A binder for this site on a RidA family protein from Pseudomonadota had to cope with mixed chemistry: a helical surface where small alanines sit among charged side chains, bordered by a strand and loops. Covering such a surface buries nonpolar atoms but can also strip water from charges. The binder was a nanobody. Its structures, and every verdict on whether binding rose, fell or held, came from computation rather than measurement.

Target: MSTTLRKIGGSARFSAIASHGGQVHLAGQVSQLKDGDIIAQSDDVFAKVDALLAEAGTDRGQIISVQVWLSDMGDYAGFNQAWDSWVSGIAPPTRVCVEARLAQPFYKVELLVIAAAPVEALAG

Starting nanobody: EVQLVESGGGLVQPGRSLTLSCAASGFFSSIKYVGWYRQAPGKQRELVAAIHGRRTNYADSVKGRFTISRDNAKNSIYLQMNSLRPEDTALYYCAAFPLRSLEMYWGQGTQVTVSS

Backbone model:
């Protein structure tokens, strides 16, 4: 396992990706689709997570855990509809899903993802 | 800011081929993640193909039939779709994801209809 801490992307405030010890940690992901419903925002967030995992040299099949925040638990069923499609064909990660007031009022969902990284991705 | 405009959609018969193009503006050359997504009527938007750095990723349903490519000189992303099937009918979206902004940019979509 690589012992090198790597941080890529993001802003002066936070990194988009951090990797260490065989794990990849992504910054929390939200959707900027202000008029999107829970399915549209979830699909957007899933696409962003997939892109970040690919940048880190891994994929959704390697996700260890996901923390989900919904701004309204009334969206739980719609979120699960999008989630079930996204994890179709893989062994799903561990997951927690709770309600929270998110940083902007139009955010309906936020994901915090931790994934495993292959040895080759850790070298990069 | 990145703007994306898809073209090349249309009506085609099953078994035929079609090439989609996506013209990008803005900071295209610095964006490592680009891709094609699609949304069929009554279905959720799904990844079709993506380029990330030196890697490509394809949905299982299109592997061996579709090829994504990128031309930085022309600020363009392409999707070559061979052996089209009725279930490939969808609105196809081009996407780009710059790591600096952490915002996915989407085009307006181009319709592909595969029907006799």
């Amino acid at each position: 396992m690589s012992t090198t801490l790597r941080k890529i992307g993001g802003s002066a405030r936070f990194s988009a990706i951090a990797s260490h010890g065989g794990q990849v940690h992504l910054a929390g992901q939200v959707s900027q689709l202000k008029d999107g419903d829970i399915i549209a925002q979830s699909d957007d967030v899933f696409a962003k997570v997939d892109a970040l995992l690919a940048e880190a040299g891994t994929d959704r099949g390697q996700i260890i855990s996901v923390q989900v925040w919904l701004s309204d638990m009334g969206d739980y069923a719609g979120f699960n509809q999008a989630w079930d499609s996204w994890v179709s064909g893989i062994a799903p990660p561990t997951r927690v899903c709770v309600e929270a007031r998110l940083a902007q009022p139009f955010y309906k969902v936020e994901l915090l993802v931790i994934a495993a990284a292959p040895v080759e991705a850790l070298a990069g | 800011e990145v703007q994306l405009v898809e073209s090349g959609g249309g009506l085609v018969q099953p078994g035929r081929s079609l090439t989609l193009s996506c013209a990008a503006s803005g900071f295209f050359s610095s964006i490592k993640y680009v891709g094609w997504y699609r949304q069929a009527p009554g279905k959720q938007r799904e990844l079709v193909a993506a380029i990330h750095g030196r890697r490509t990723n394809y949905a299982d349903s299109v592997k061996g039939r579709f090829t994504i490519s990128r031309d930085n000189a022309k600020n363009s992303i392409y999707l070559q779709m061979n052996s089209l099937r009725p279930e490939d009918t969808a609105l196809y979206y081009c996407a780009a994801f710059p790591l600096r902004s952490l915002e996915m940019y989407w085009g307006q979509g181009t319709q592909v209809t595969v029907s006799s």

Numbering runs sequentially along each chain, not by an antibody scheme. All replacements were in the binder. Each mutant was made from, and compared with, the best design so far, called the reference.

L99H/R100Y altered CDR3, where L99 lay against target E55 and shared a backbone hydrogen bond with target G10, which binder R100 only grazed. Predicted call: worse. No reliable pose emerged, and the two effects could not be separated.

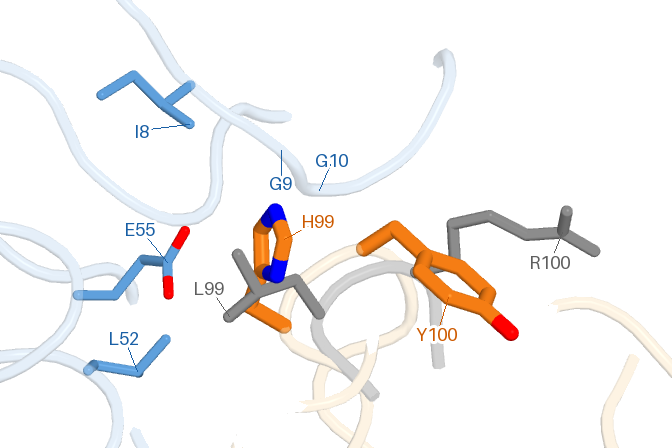
L99H/R100Y near target G9, G10 and E55, with old side chains gray, new ones orange and target residues blue. Dashes in these pictures mark polar contacts in a single prediction; some don't hold up in repeat predictions, and the text doesn't count them.

F97S removed a CDR3 ring that rested on target K48, A51 and L52. Modelled engagement of the target waned. The mutant could not be placed with confidence; serine was probably too small and polar to cover this stretch of helix.

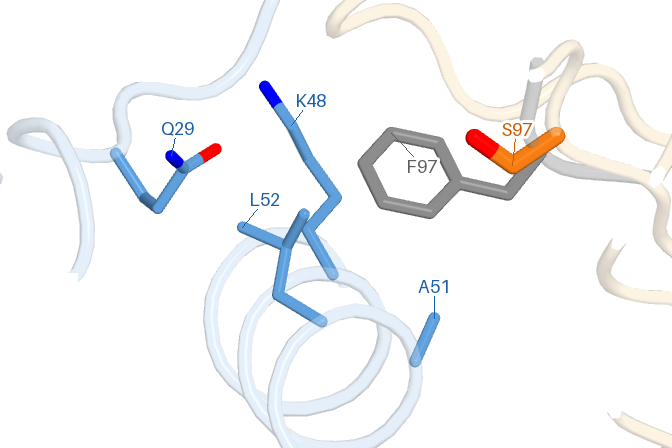
F97S laid onto the reference pose, near target K48, A51 and L52.

F97L/R100P exchanged the same ring for leucine and put proline at the position grazing target G10. The binder was predicted to grip worse. Its placement was uncertain, and either lost aromatic surface or a constrained backbone could have been responsible.

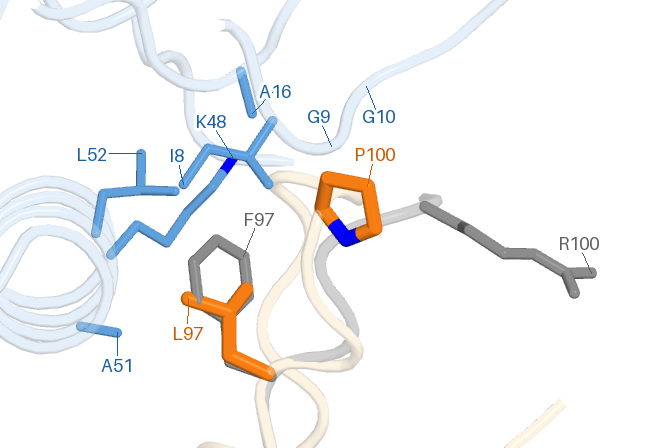
F97L/R100P laid onto the reference pose, near target G10, K48, A51 and L52.

E103I replaced a CDR3 glutamate that leaned on target Q32. Introduced into the reference, it produced a large gain in predicted binding and was carried forward. I103 still touched target Q32, while binder framework residue Q44 gained a hydrogen bond to target D43. Isoleucine may have kept the packing without the cost of partly burying a charge.

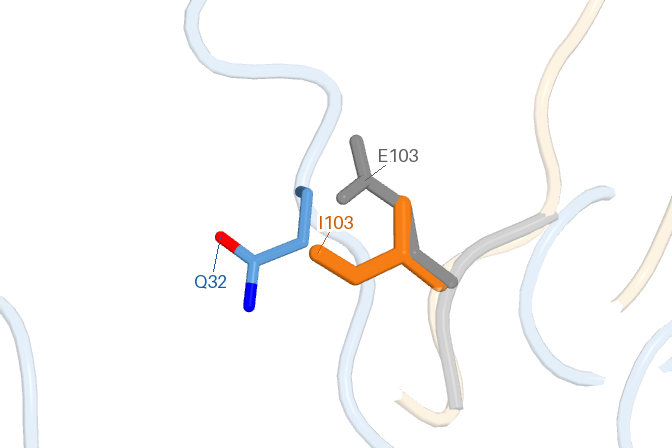
E103I beside target Q32.

I103L tested an isomer at that contact with target Q32. Computed affinity fell far below the new reference, with no dependable pose. Being nonpolar was evidently insufficient; isoleucine's branching close to the backbone may have suited the loop's shape.

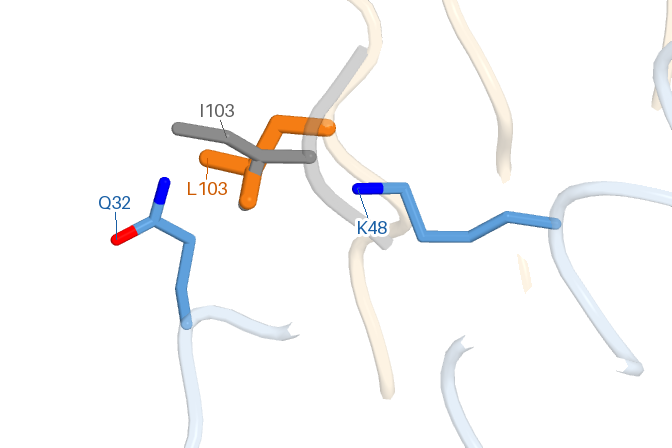
I103L near target Q32 and K48.

H52R/L102N changed a CDR2 histidine touching target A54 and a CDR3 leucine that met target A16 and L52, its backbone hydrogen-bonded to target K48. Predicted call: far worse. The binding geometry was unresolved. A polar amide in a nonpolar recess was one plausible cause, and a bulky arginine against the helix another.

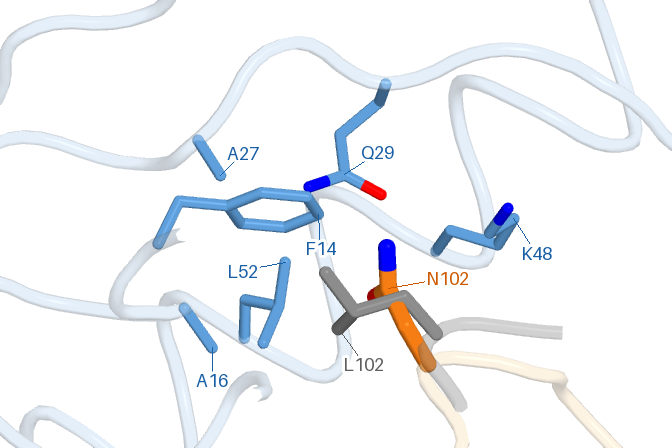
The L102N replacement among target F14, A16, K48 and L52.

Y33F/L102W took the hydroxyl from a CDR1 tyrosine resting on target A51 and enlarged the leucine beside target A16 and L52. Predicted engagement dropped sharply, and no trustworthy pose remained. Tryptophan may have crowded the recess, although the missing hydroxyl could also have mattered.

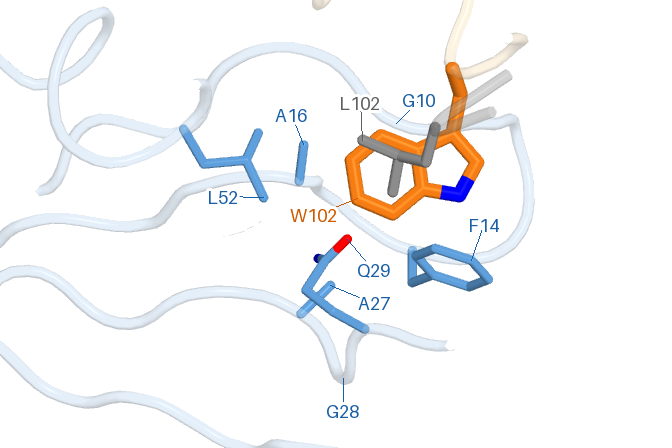
The L102W replacement among target F14, A16, A27 and L52.

L102F changed only that leucine, the neighbour of target A16 and L52. The modelled grip was much worse. F102 kept the leucine's contacts and also reached target F14 and A27, while binder Y33 and H52 made new contacts with target A54. However, binder L99 lost its backbone hydrogen bond to target G10. The larger ring probably shifted the loop, at a cost that extra packing did not repay.

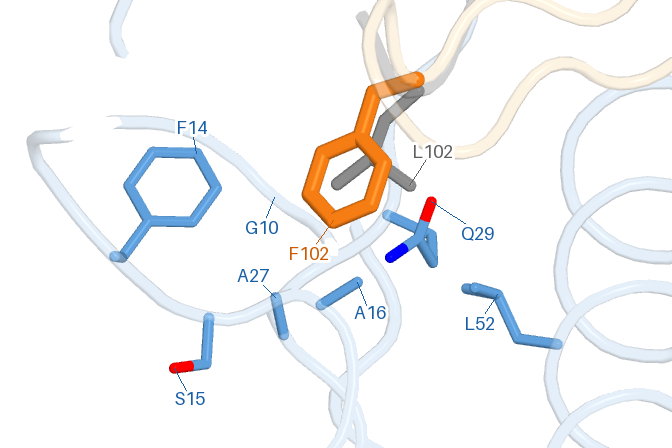
L102F among target G10, F14, A16, A27 and L52.

Y33V/L99V shortened both the tyrosine on target A51 and the leucine contacting target G10 and E55. The pair produced a large loss in predicted binding and left the pose uncertain. Valine may have lacked the reach needed at either position.

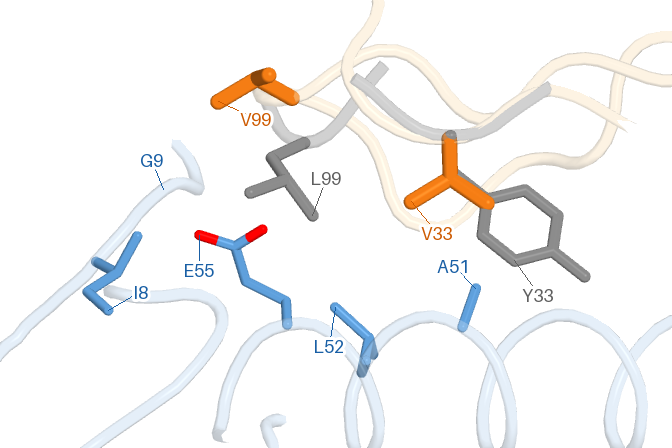
Y33V/L99V laid onto the reference pose, near target G9, A51 and E55.

K32R/H52V altered a CDR1 lysine salt-bridged to target E55 and the histidine on target A54. Computed affinity increased, and this mutant became the reference, retaining E103I. R32 kept the salt bridge and also lay against target E55, while V52 touched target A54 and E55. Closer packing around the glutamate probably helped, though neither replacement could be credited alone.

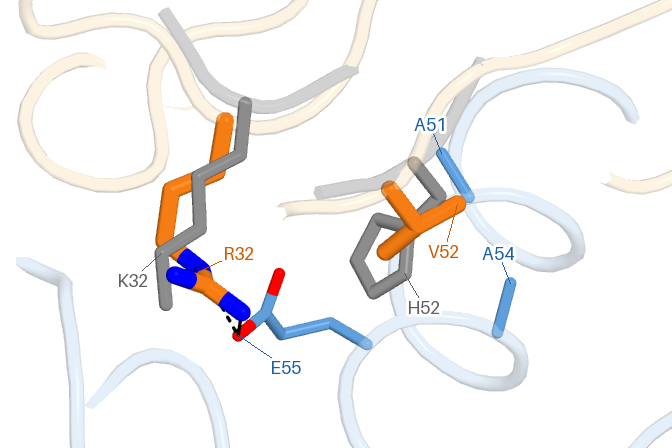
K32R/H52V near target A51, A54 and E55.

Y33S removed the ring covering target A51. Predicted call: far worse. No convincing pose was found. A hydroxyl on a short side chain apparently could not substitute for a broad ring over the alanine.

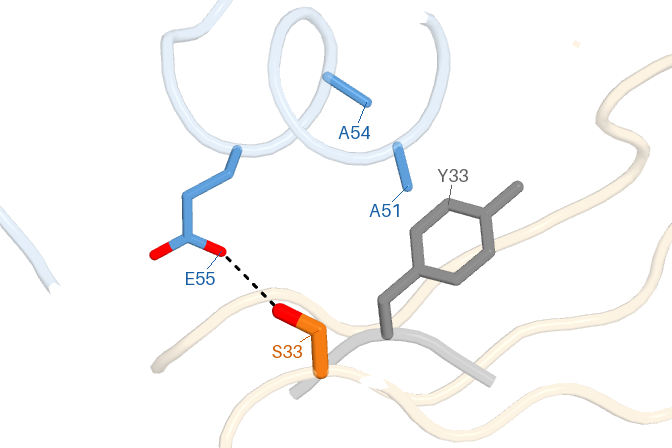
Y33S near target A51, A54 and E55.

R55K replaced a CDR2 arginine that hydrogen-bonded to the backbone of target A54 and E55. Modelled engagement persisted essentially unchanged, and the reference was kept. K55 made no lasting target contact, suggesting that those bonds added little, perhaps because water could satisfy the same groups.

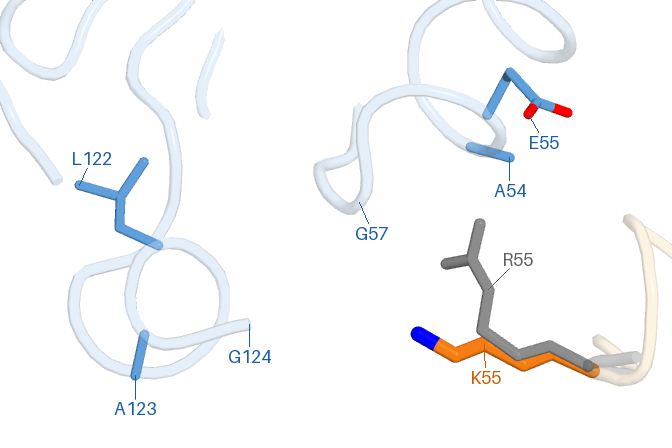
R55K near target A54, E55 and G57.

R55M/L99V changed that arginine together with the leucine contacting target G10 and E55. The binder was expected to grip far worse and could not be placed reliably. Since the arginine's bonds had seemed dispensable, L99V was the likelier cause, but methionine also removed a charge that lysine had preserved.

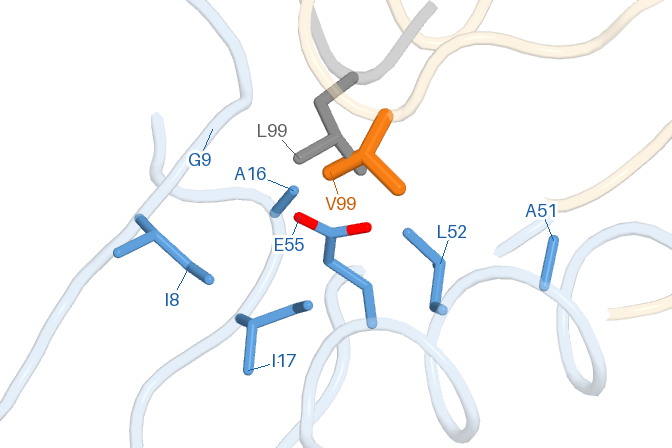
The L99V replacement near target I8, G9, L52 and E55.

Y33Q put a flexible amide in place of the ring on target A51. It produced a large loss in computed binding, with no well-defined pose. Greater length than serine did not rescue the position, again pointing to the tyrosine's flat surface.

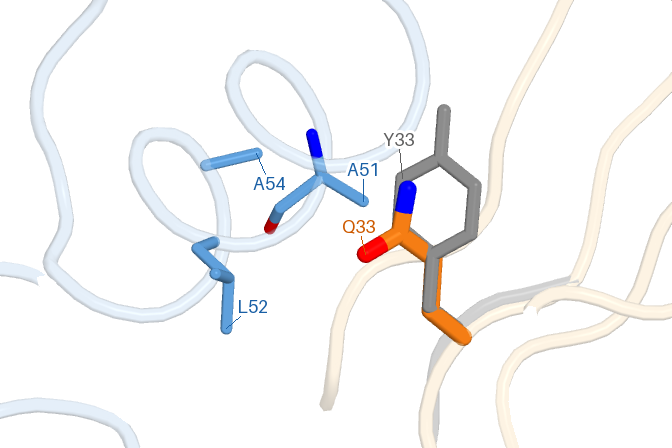
Y33Q laid onto the reference pose, near target A51, L52 and A54.

R54S shortened a CDR2 arginine that had no persistent target contact. Predicted affinity roughly matched the reference, and the replacement was not kept. Serine likewise stayed clear of the target, consistent with a position outside the working interface.

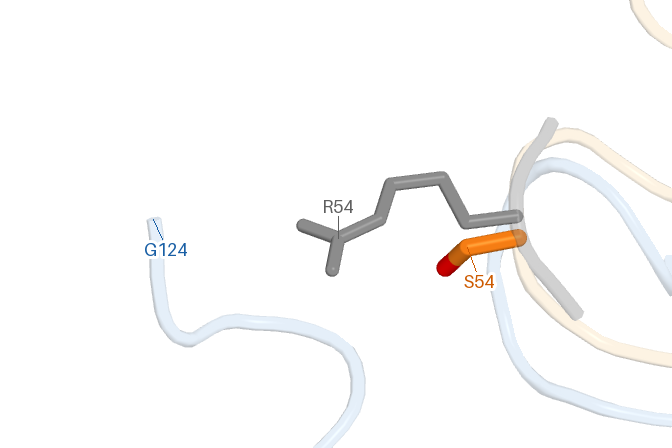
R54S near target G124.

P98S replaced a CDR3 proline that also lacked a stable target contact. Predicted call: better. The mutant became the reference. S98 made no consistent contact itself, but binder L99 now reached target G9, binder Y33 reached target A54, and binder Q44 hydrogen-bonded to target Q81. Releasing the proline's backbone constraint may have let the nanobody settle more closely.

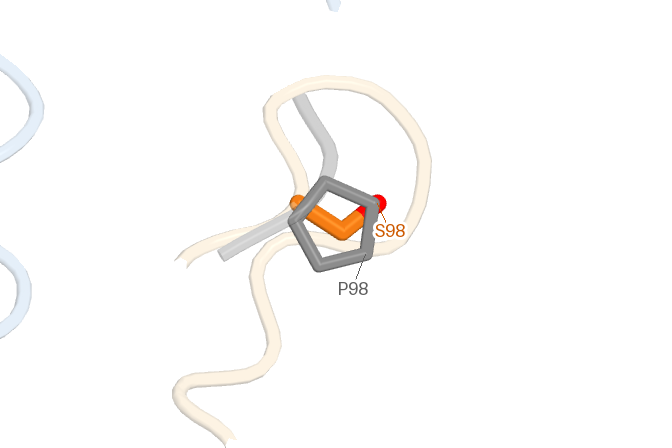
P98S, with no target residue close enough to be drawn.

M104N changed a CDR3 methionine that lay across target A47 and K48, its backbone hydrogen-bonded to target Q32. Predicted engagement weakened greatly. N104 retained only the contact with target K48, and binder Q44 lost its bond to target Q81. The shorter, polar side chain probably could not cover the alanine.

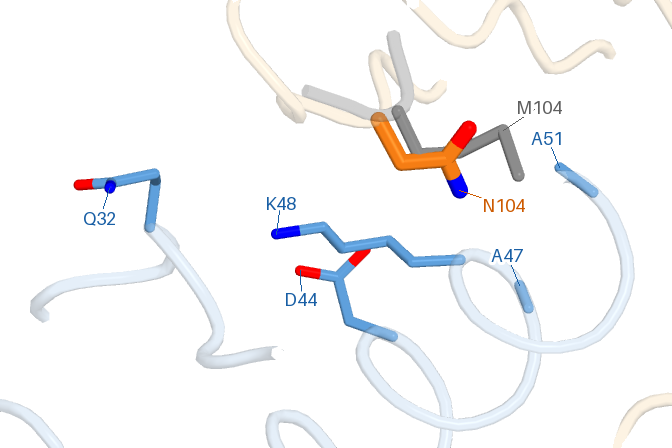
M104N near target Q32, A47 and K48.

Y33K replaced the ring that now spanned target A51 and A54. With lysine there, the modelled grip was far worse. K33 touched target A51, hydrogen-bonded to its backbone and formed a salt bridge with target E55, but no longer reached target A54. Binder Q44 also lost its bond to target Q81 and its contact with target A82. The new polar bonds apparently did not compensate for the ring.

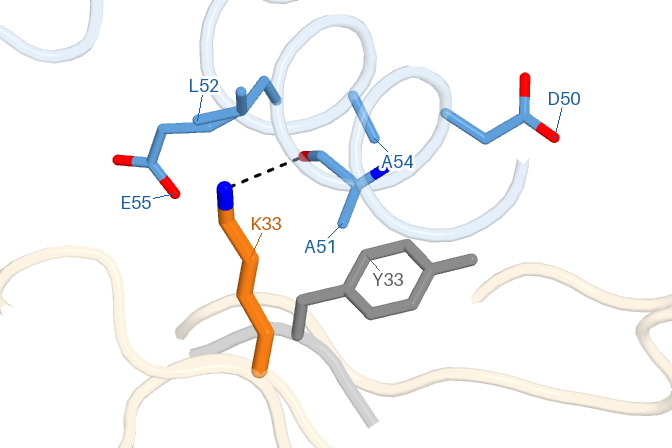
Y33K near target A51, A54 and E55.

The best design carried K32R/H52V/P98S/E103I. It was predicted to bind far better than the start, with a confidently modelled interface.

Best design: EVQLVESGGGLVQPGRSLTLSCAASGFFSSIRYVGWYRQAPGKQRELVAAIVGRRTNYADSVKGRFTISRDNAKNSIYLQMNSLRPEDTALYYCAAFSLRSLIMYWGQGTQVTVSS

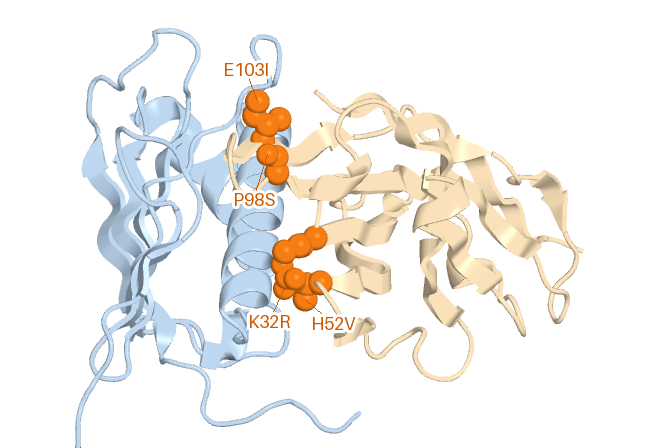
The whole final complex, with the target pale blue, the binder pale orange and side chains that differ from the start as orange spheres.

The predictions favored closely fitted, largely nonpolar cover for the target helix from A47 to A54. On the binder, that meant tyrosine at 33, phenylalanine at 97 and methionine at 104; the polar replacements tried at these positions all lowered predicted binding. Isoleucine at 103 was preferred over both glutamate and leucine beside target Q32. Leucine suited 102, where a larger ring fared much worse, and probably 99, whose backbone bonded to target G10, although 99 was never changed alone.

Around this core, the models favored binder R32 and V52 as a pair at target E55, and serine over proline at 98. Binder framework residues Y37, Q44 and W106 added contacts but went untested, while binder positions 54 and 55 tolerated the single replacements tried. The predictions argued against trading fitted packing for polar bonds, enlarging the side chain at 102, or taking extra contacts as proof of stronger binding.